The target was the tautomerase enzyme from Gimesia aquarii.

Target sequence: MPVIDIQYQKGALSEAAKTELPTKLGQIAIGYEGLEGSQFAKEFTWVYLHEMPANHVTQVSGAPPKPIYRLRFTTLQSLLNNENKHRLGEDVTRAIYEAEGSVWDEEEAYNRVWVFFEDVSEGDWIAGARINSLKGLRDKLAEERQEAAC

Starting minibinder sequence: SLSLEELRRIVEERRDKPGIAVLEGVEHNGKTLDALVKSDELGGEKAFHVVVIDEDDEISVEDLFTVEEVVEFVKELLS

Modelled complex:
Amino acid sequence: MPVIDIQYQKGALSEAAKTELPTKLGQIAIGYEGLEGSQFAKEFTWVYLHEMPANHVTQVSGAPPKPIYRLRFTTLQSLLNNENKHRLGEDVTRAIYEAEGSVWDEEEAYNRVWVFFEDVSEGDWIAGARINSLKGLRDKLAEERQEAAC
Amino acid sequence: SLSLEELRRIVEERRDKPGIAVLEGVEHNGKTLDALVKSDELGGEKAFHVVVIDEDDEISVEDLFTVEEVVEFVKELLS
Repeated sequence: MPVIDIQYQKGALSEAAKTELPTKLGQIAIGYEGLEGSQFAKEFTWVYLHEMPANHVTQVSGAPPKPIYRLRFTTLQSLLNNENKHRLGEDVTRAIYEAEGSVWDEEEAYNRVWVFFEDVSEGDWIAGARINSLKGLRDKLAEERQEAAC
Repeated sequence: SLSLEELRRIVEERRDKPGIAVLEGVEHNGKTLDALVKSDELGGEKAFHVVVIDEDDEISVEDLFTVEEVVEFVKELLS
């Protein structure tokens, strides 16, 4: 159930890609959290597309030869281990290449798609008037499990 | 509440299943905790990602390879 931010330059993604990619990013993240079966997790996974004017995205060396992307996954602490984060990063990088219609190239991707994780400590995530916590997640998952058994 | 024996059974049942298991109120020696247990893969091997929330809302996290390791981890936290 992360908040997902993706920064990219105008022209990098088609309108169809902008429609399809957010759901795919969210599904990948929820899968690594072990929450793909939870409706609560689907509703509490938000994706923001941050489309930048092309001349507002640069490398210090000059204009990038191909579009570059910065992704941030803001998650509750402890849901993802380091191997989860690494594999999630690989999967979302491949999803971006697919969304662009680009041929996969791992060496090229090294300087094109960067993925960051921001783990939120217990107590630091407020959802409306409530603390969004691991304890609250536990309660919601238990509730969903009981409803599904009916 | 759950006993350590019930915890063992649930974790065994979940070993090869995707997703996260919620274990509310695992009790041993008059102490309780809650656990979230995810069937996972670590270094190409089946594993468990275990998140424990104790009575003081303190978080403990381990990646473990066997059901016995999961039970012992929880048991130690309840000691």

All structures and binding outcomes described here came from prediction, and none was measured.

## Mutant 1: G19A/K38I

In the starting binder, loop residue Gly19 grazed target Gly34, while Lys38 in strand 2 hydrogen-bonded to target Asn84 and the backbone of Tyr32 and Leu79. The G19A/K38I mutant was predicted to bind far less tightly than the starting design. It could not be placed reliably on the target. Losing the lysine's hydrogen-bonding amine was a plausible cause, although the swaps were not separated.

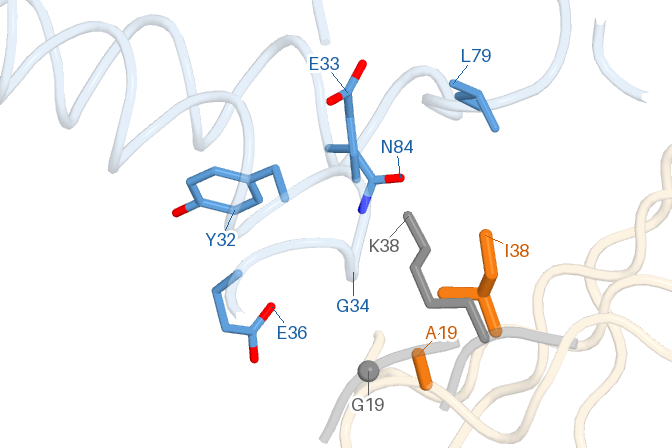
K38I and G19A, laid onto the earlier pose near target Tyr32, Gly34, Leu79 and Asn84, with old side chains gray, new ones orange and target residues blue. These views use one predicted model apiece and draw its polar contacts as dashes; some don't hold up in repeat predictions, and the text doesn't count them.

## Mutant 2: E24Q/E41A

Binder Glu24 in strand 1 formed a salt bridge with target Arg138 but lay near the like-charged Asp139; Glu41 in strand 2 paired with target Arg87. Computed binding for E24Q/E41A was essentially unaltered, and the starting design was kept. Gln24 rested against Arg138, Ala41 only brushed target Glu83, and binder Arg14 came near target Arg145. Relief of the Asp139 repulsion may have offset the lost salt bridges.

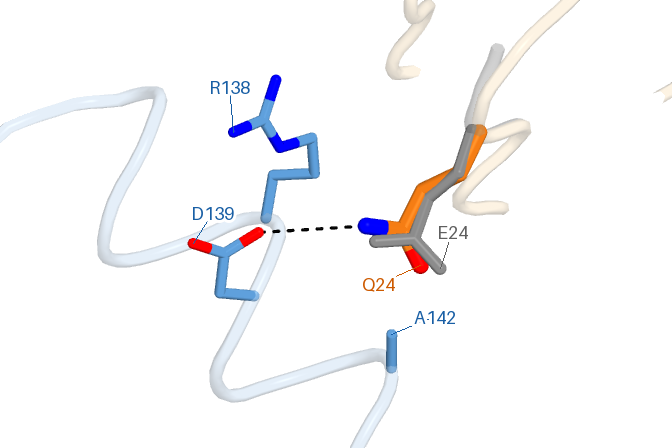
E24Q beside target Arg138, Asp139 and Ala142.

## Mutant 3: I59L/D63S

In binder strand 4, Ile59 lay against target Glu122 and Leu134, and Asp63 hydrogen-bonded to target Asn81. The prediction for I59L/D63S was much worse binding, and the pair was dropped. No dependable complex emerged. Serine may have been too short to reach Asn81, or leucine's different branching may have fitted poorly.

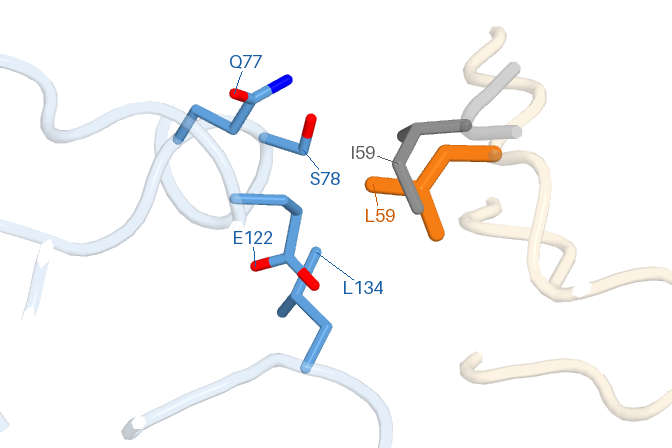
I59L among target Gln77, Ser78, Glu122 and Leu134.

## Mutant 4: E41Q

This swap removed the charge from binder Glu41, the partner of target Arg87. In the model, E41Q performed on par with the best design so far and was not adopted. Gln41 made only glancing contact with target Glu83 and Arg87. The salt bridge thus appeared dispensable, as is common for ion pairs that compete with water.

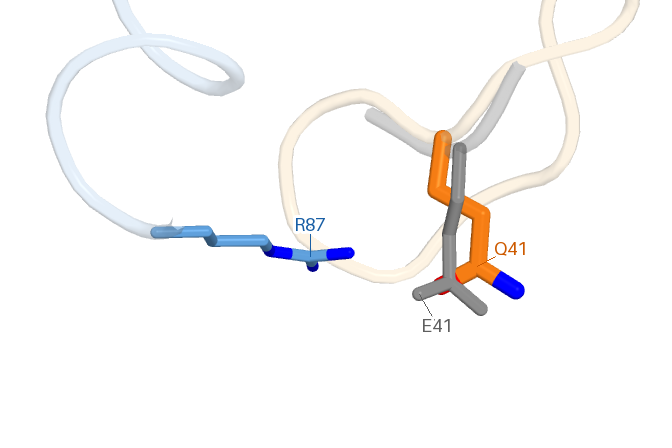
E41Q next to target Arg87.

## Mutant 5: D63Q

Binder Asp63, which both touched and hydrogen-bonded to target Asn81, became a longer, neutral glutamine. With D63Q installed, the design was expected to be an inferior binder and was set aside. Gln63 still touched Asn81 but lost the hydrogen bond, and a new one from binder His49 to Asn81 evidently did not compensate. The short carboxylate probably suited this amide better.

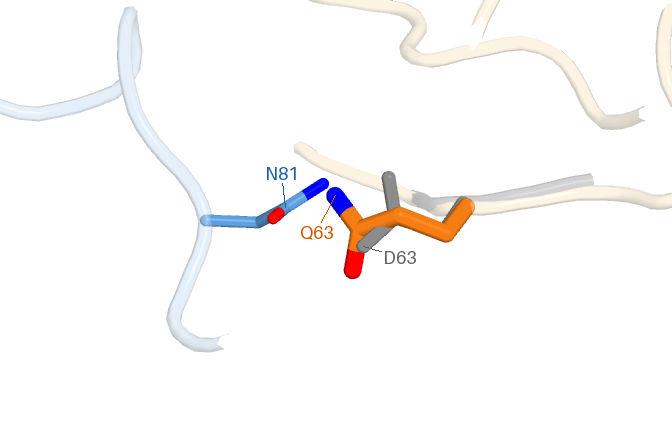
D63Q next to target Asn81.

## Mutant 6: I53M/V61G

Binder Ile53 in strand 3 contacted target Leu134 and Lys135, and Val61 in strand 4 covered target Ser78. The computed verdict on I53M/V61G was detrimental, and neither swap was kept. The binder's placement became uncertain. Both swaps replaced β-branched residues, which favor strands, with flexible ones, so the sheet may have suffered along with its packing.

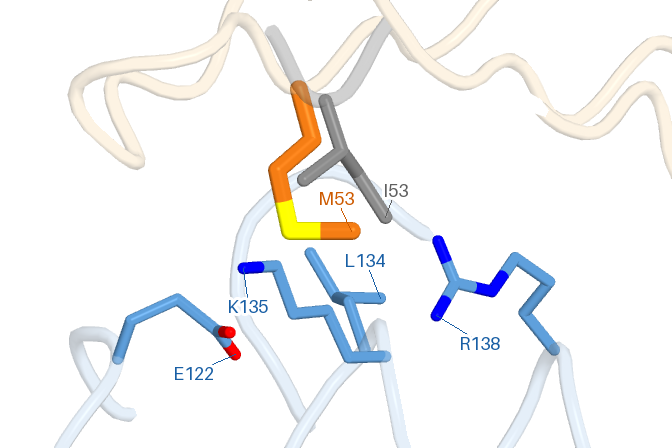
I53M near target Glu122, Leu134, Lys135 and Arg138.

## Mutant 7: V51I

Binder Val51 in strand 3 sat against target Ser78. The V51I mutant was predicted to bind more tightly and became the best design so far. Ile51 kept Ser78 and also reached target Leu79. The added carbon probably extended hydrophobic contact while preserving the β-branching suited to a strand.

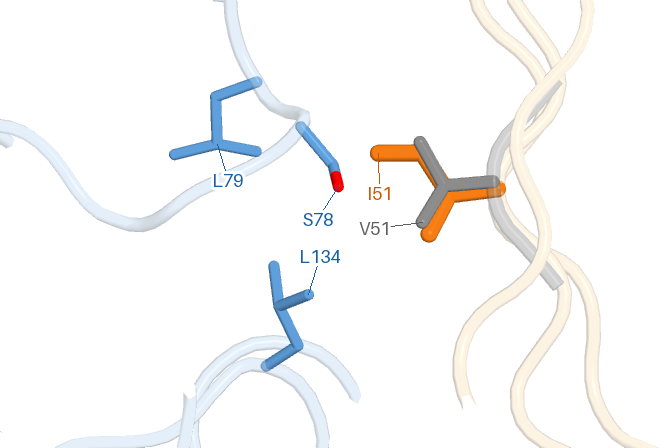
V51I near target Ser78, Leu79 and Leu134.

## Mutant 8: I20E/L42F

Binder loop residue Ile20 rested on target Gly34, and its backbone hydrogen-bonded to Gly34 and Arg145; Leu42 in strand 2 leaned on target Glu83. Computed binding for I20E/L42F was far weaker, so the V51I design stood. No trustworthy binding mode was found. A carboxylate near target Leu35 and Leu141 could have been costly, as could the bulkier ring at position 42.

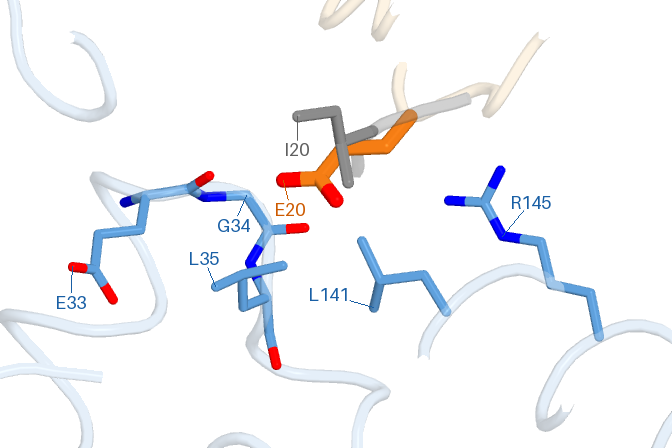
I20E, laid onto the earlier pose, near target Gly34, Leu35, Leu141 and Arg145.

## Mutant 9: G19S/I59L

Binder Gly19 lightly touched target Gly34, and Ile59 contacted target Leu134. G19S/I59L was predicted to worsen binding and was discarded. Ser19 remained marginal, Leu59 met target Gln77, Glu122 and Leu134, and binder Ile20 gained target Leu35. These added contacts did not explain the decline. The loop may have needed glycine's flexibility, though leucine at 59 had now featured in both this setback and mutant 3.

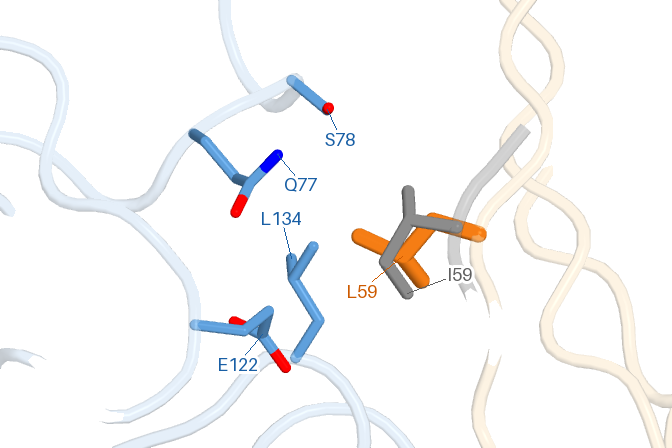
I59L with target Gln77, Ser78, Glu122 and Leu134.

## Mutant 10: V22P/I51L

Binder Val22 in strand 1 touched target Leu141, and Ile51 covered target Ser78 and Leu79. In the model, V22P/I51L performed about as well as the best design so far, which was retained. Pro22 lay along target Arg138, Leu141, Ala142 and Arg145, while Leu51 traded Leu79 for Leu134. Binder Asp34 switched its salt bridge from target Arg138 to Lys135, which binder Asp57 released. Gains and losses apparently balanced.

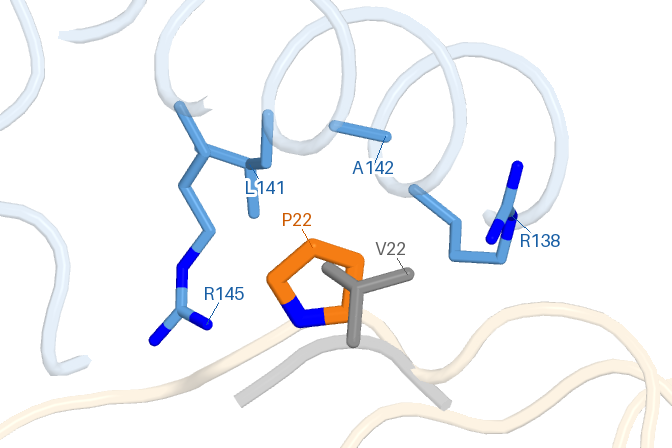
V22P against target Arg138, Leu141, Ala142 and Arg145.

## Mutant 11: R14H/K38L

Binder Arg14 in helix 1 had no persistent target contact, whereas Lys38 touched target Gly34 and hydrogen-bonded to Asn84 and the Tyr32 backbone. With R14H/K38L installed, the design was expected to be a greatly inferior binder and was rejected. As in mutant 1, an aliphatic residue at 38 coincided with an unresolved pose. This implicated the lysine's hydrogen bonds, although neither mutant isolated them.

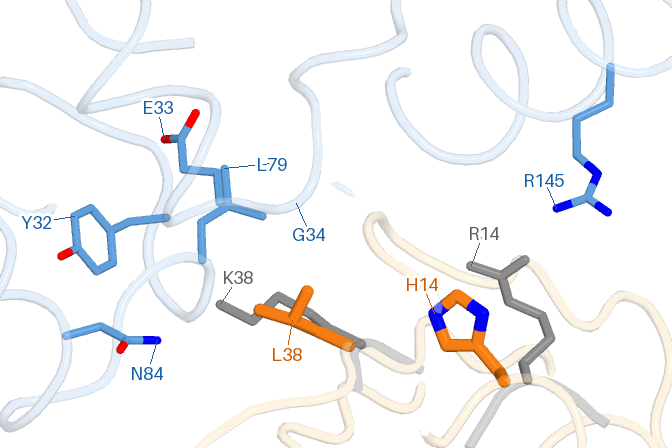
K38L and R14H, with target Tyr32, Gly34, Leu79, Asn84 and Arg145.

## Mutant 12: I20L/F73W

Binder Ile20 lay on target Gly34, with backbone hydrogen bonds to Gly34 and Arg145; Phe73 in helix 2 made no lasting target contact. The computed verdict on I20L/F73W was beneficial, and both swaps joined V51I. Leu20 kept the Gly34 bond, lost that to Arg145 and added contact with target Leu35, while binder Glu41 settled against target Arg87. Better nonpolar packing was a plausible reason, but an indirect effect of Trp73, still off the interface, could not be excluded.

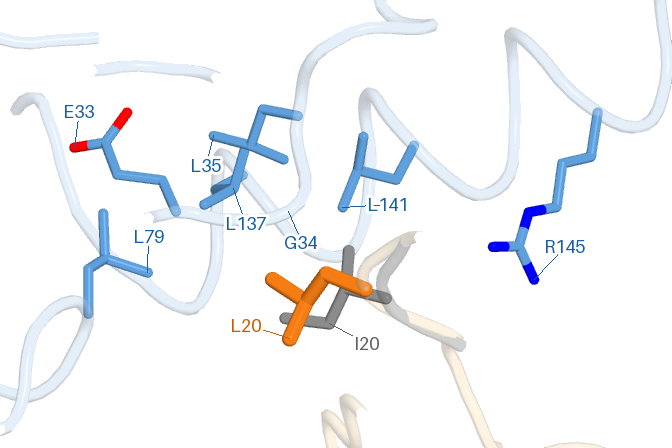
I20L near target Gly34, Leu35, Leu141 and Arg145.

## Mutant 13: E24R/L36G

Binder Glu24 lay near the like-charged target Asp139, and Leu36 in strand 2 supported target Arg138. The E24R/L36G mutant was predicted to bind far less tightly than the best design so far and was not kept. Arg24 paired with Asp139 but brought positive charge close to Arg138, and Gly36 lost contact with the target. Arg138 thus probably faced repulsion while losing its nonpolar support.

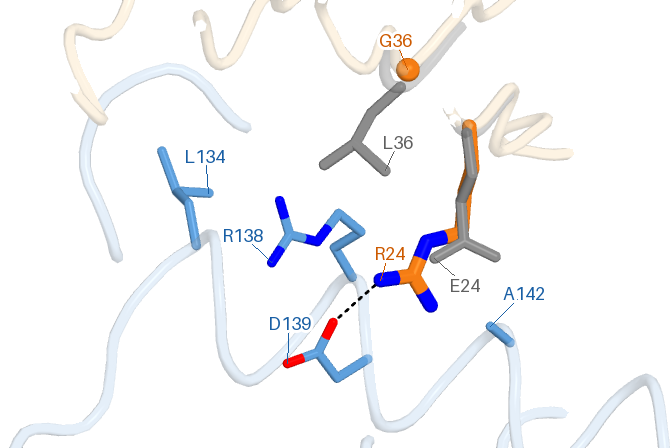
E24R and L36G near target Leu134, Arg138, Asp139 and Ala142.

## Mutant 14: A21Y/E24L

In binder strand 1, Ala21 scarcely reached target Arg145, and Glu24 remained close to target Asp139. Computed binding for A21Y/E24L was tighter, and both swaps were carried forward. Tyr21 lay against Arg145 and hydrogen-bonded to it, Leu24 met target Arg138, and Leu20 gained target Leu141; binder Asp40 lost a hydrogen bond to target Asn81. Arginine offers a flat head to aromatic rings and a nonpolar stem to leucine, so either swap may have helped. Removing the Asp139 repulsion had not sufficed in mutant 2.

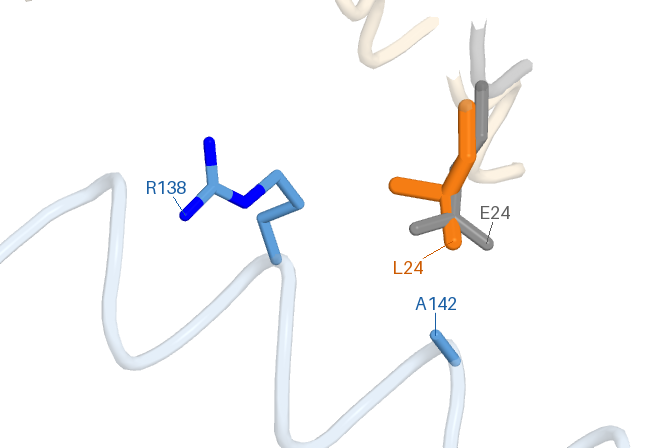
E24L beside target Arg138 and Ala142.

## Mutant 15: G43K/L64F

Binder loop residue Gly43 hydrogen-bonded through its backbone to target Glu83, and Leu64 in strand 4 had no regular target partner. The prediction for G43K/L64F was worse binding, so both swaps were left out. Lys43 kept the backbone bond without forming a salt bridge, and Phe64 stayed off the target. The contacts offered no explanation; strain within the binder was one possibility.

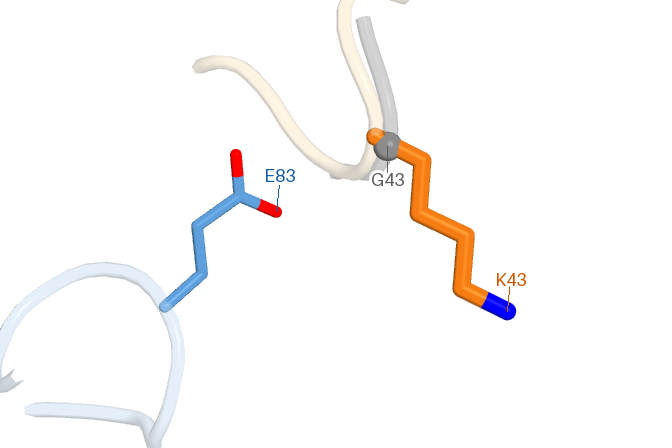
G43K next to target Glu83.

## Mutant 16: V22Y

Binder Val22 touched target Leu141, and its backbone hydrogen-bonded to target Arg145. In the model, V22Y performed far worse than the best design so far and was dropped. Tyr22 contacted target Leu141, Ala142 and Arg145 but lost the backbone bond. Binder Leu36 gained target Leu134, while Ile53 and Asp57 lost packing against target Arg138 and Lys135, respectively. The ring was probably too large for a site that had accepted compact proline, and may have displaced the sheet.

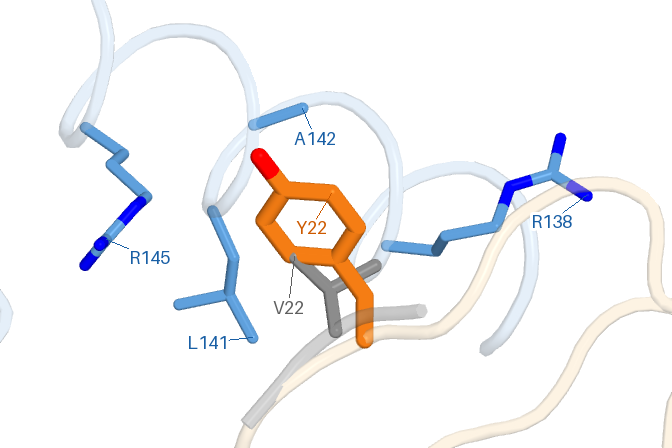
V22Y against target Arg138, Leu141, Ala142 and Arg145.

## Mutant 17: V22N/E41N

Asparagine replaced both binder Val22, which contacted target Leu141 and Arg145, and Glu41, the partner of target Arg87. With V22N/E41N installed, the design was expected to be an inferior binder and was not adopted. Asn22 left Leu141 to touch target Arg138 and hydrogen-bond to its backbone, Asn41 only skimmed target Glu83 and Arg87, and binder Asp40 regained its bond to target Asn81. Since position 41 had tolerated alanine and glutamine, lost nonpolar contact at 22 was the likelier cause.

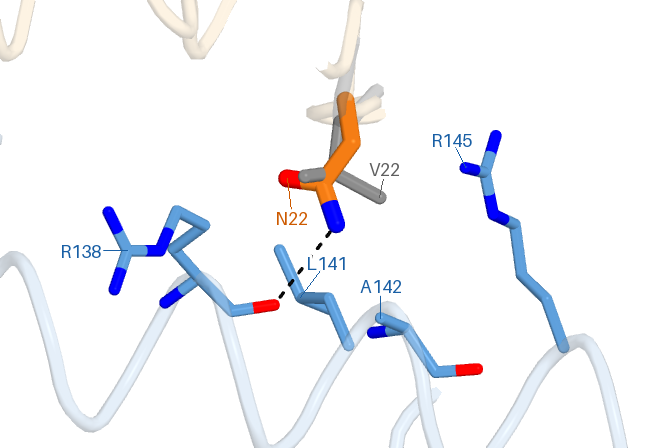
V22N beside target Arg138, Leu141, Ala142 and Arg145.

## Final design and target preferences

The best design overall was mutant 14, which carried I20L/A21Y/E24L/V51I/F73W. It was predicted to bind far better than the starting design, with a confidently modelled interface.

Final sequence: SLSLEELRRIVEERRDKPGLYVLLGVEHNGKTLDALVKSDELGGEKAFHVIVIDEDDEISVEDLFTVEEVVEWVKELLS

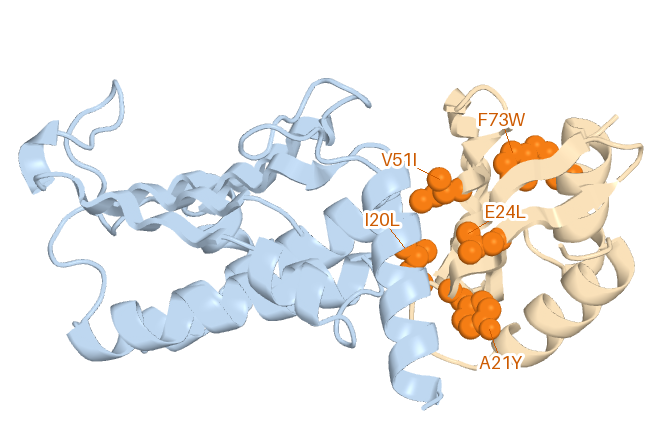
The final complex, with the target pale blue, the binder pale orange and side chains differing from the start as orange spheres.

The predictions favored a binder sheet with closely fitted nonpolar side chains against the target helix running from Leu134 to Arg145. Target Arg138 was met by binder Leu24, Leu36 and Ile53, with a salt bridge from Asp34; target Arg145 by Tyr21; and target Leu141 by Leu20 and a compact, nonpolar residue at 22. Binder Ile53 and Ile59 covered target Leu134, and Asp57 paired with target Lys135. Nearby, β-branched Ile51 and Val61 covered target Ser78, with isoleucine preferred to valine at 51 and also reaching Leu79.

The favored polar anchors were binder Lys38, for target Asn84 and the Tyr32 backbone, and Asp63, for target Asn81. Further hydrogen bonds joined binder Leu20, Asp40, Gly43 and His49 to target Gly34, Asn84, Glu83 and Ser78, respectively. The charge at binder position 41 appeared optional.

The predictions argued most directly against tyrosine at 22 and glutamine at 63. Paired swaps gave less certain warnings against aliphatic residues at 38, asparagine at 22, glutamate at 20, arginine at 24, leucine at 59, glycine at 36 or 61, and replacing the loop glycines at 19 and 43.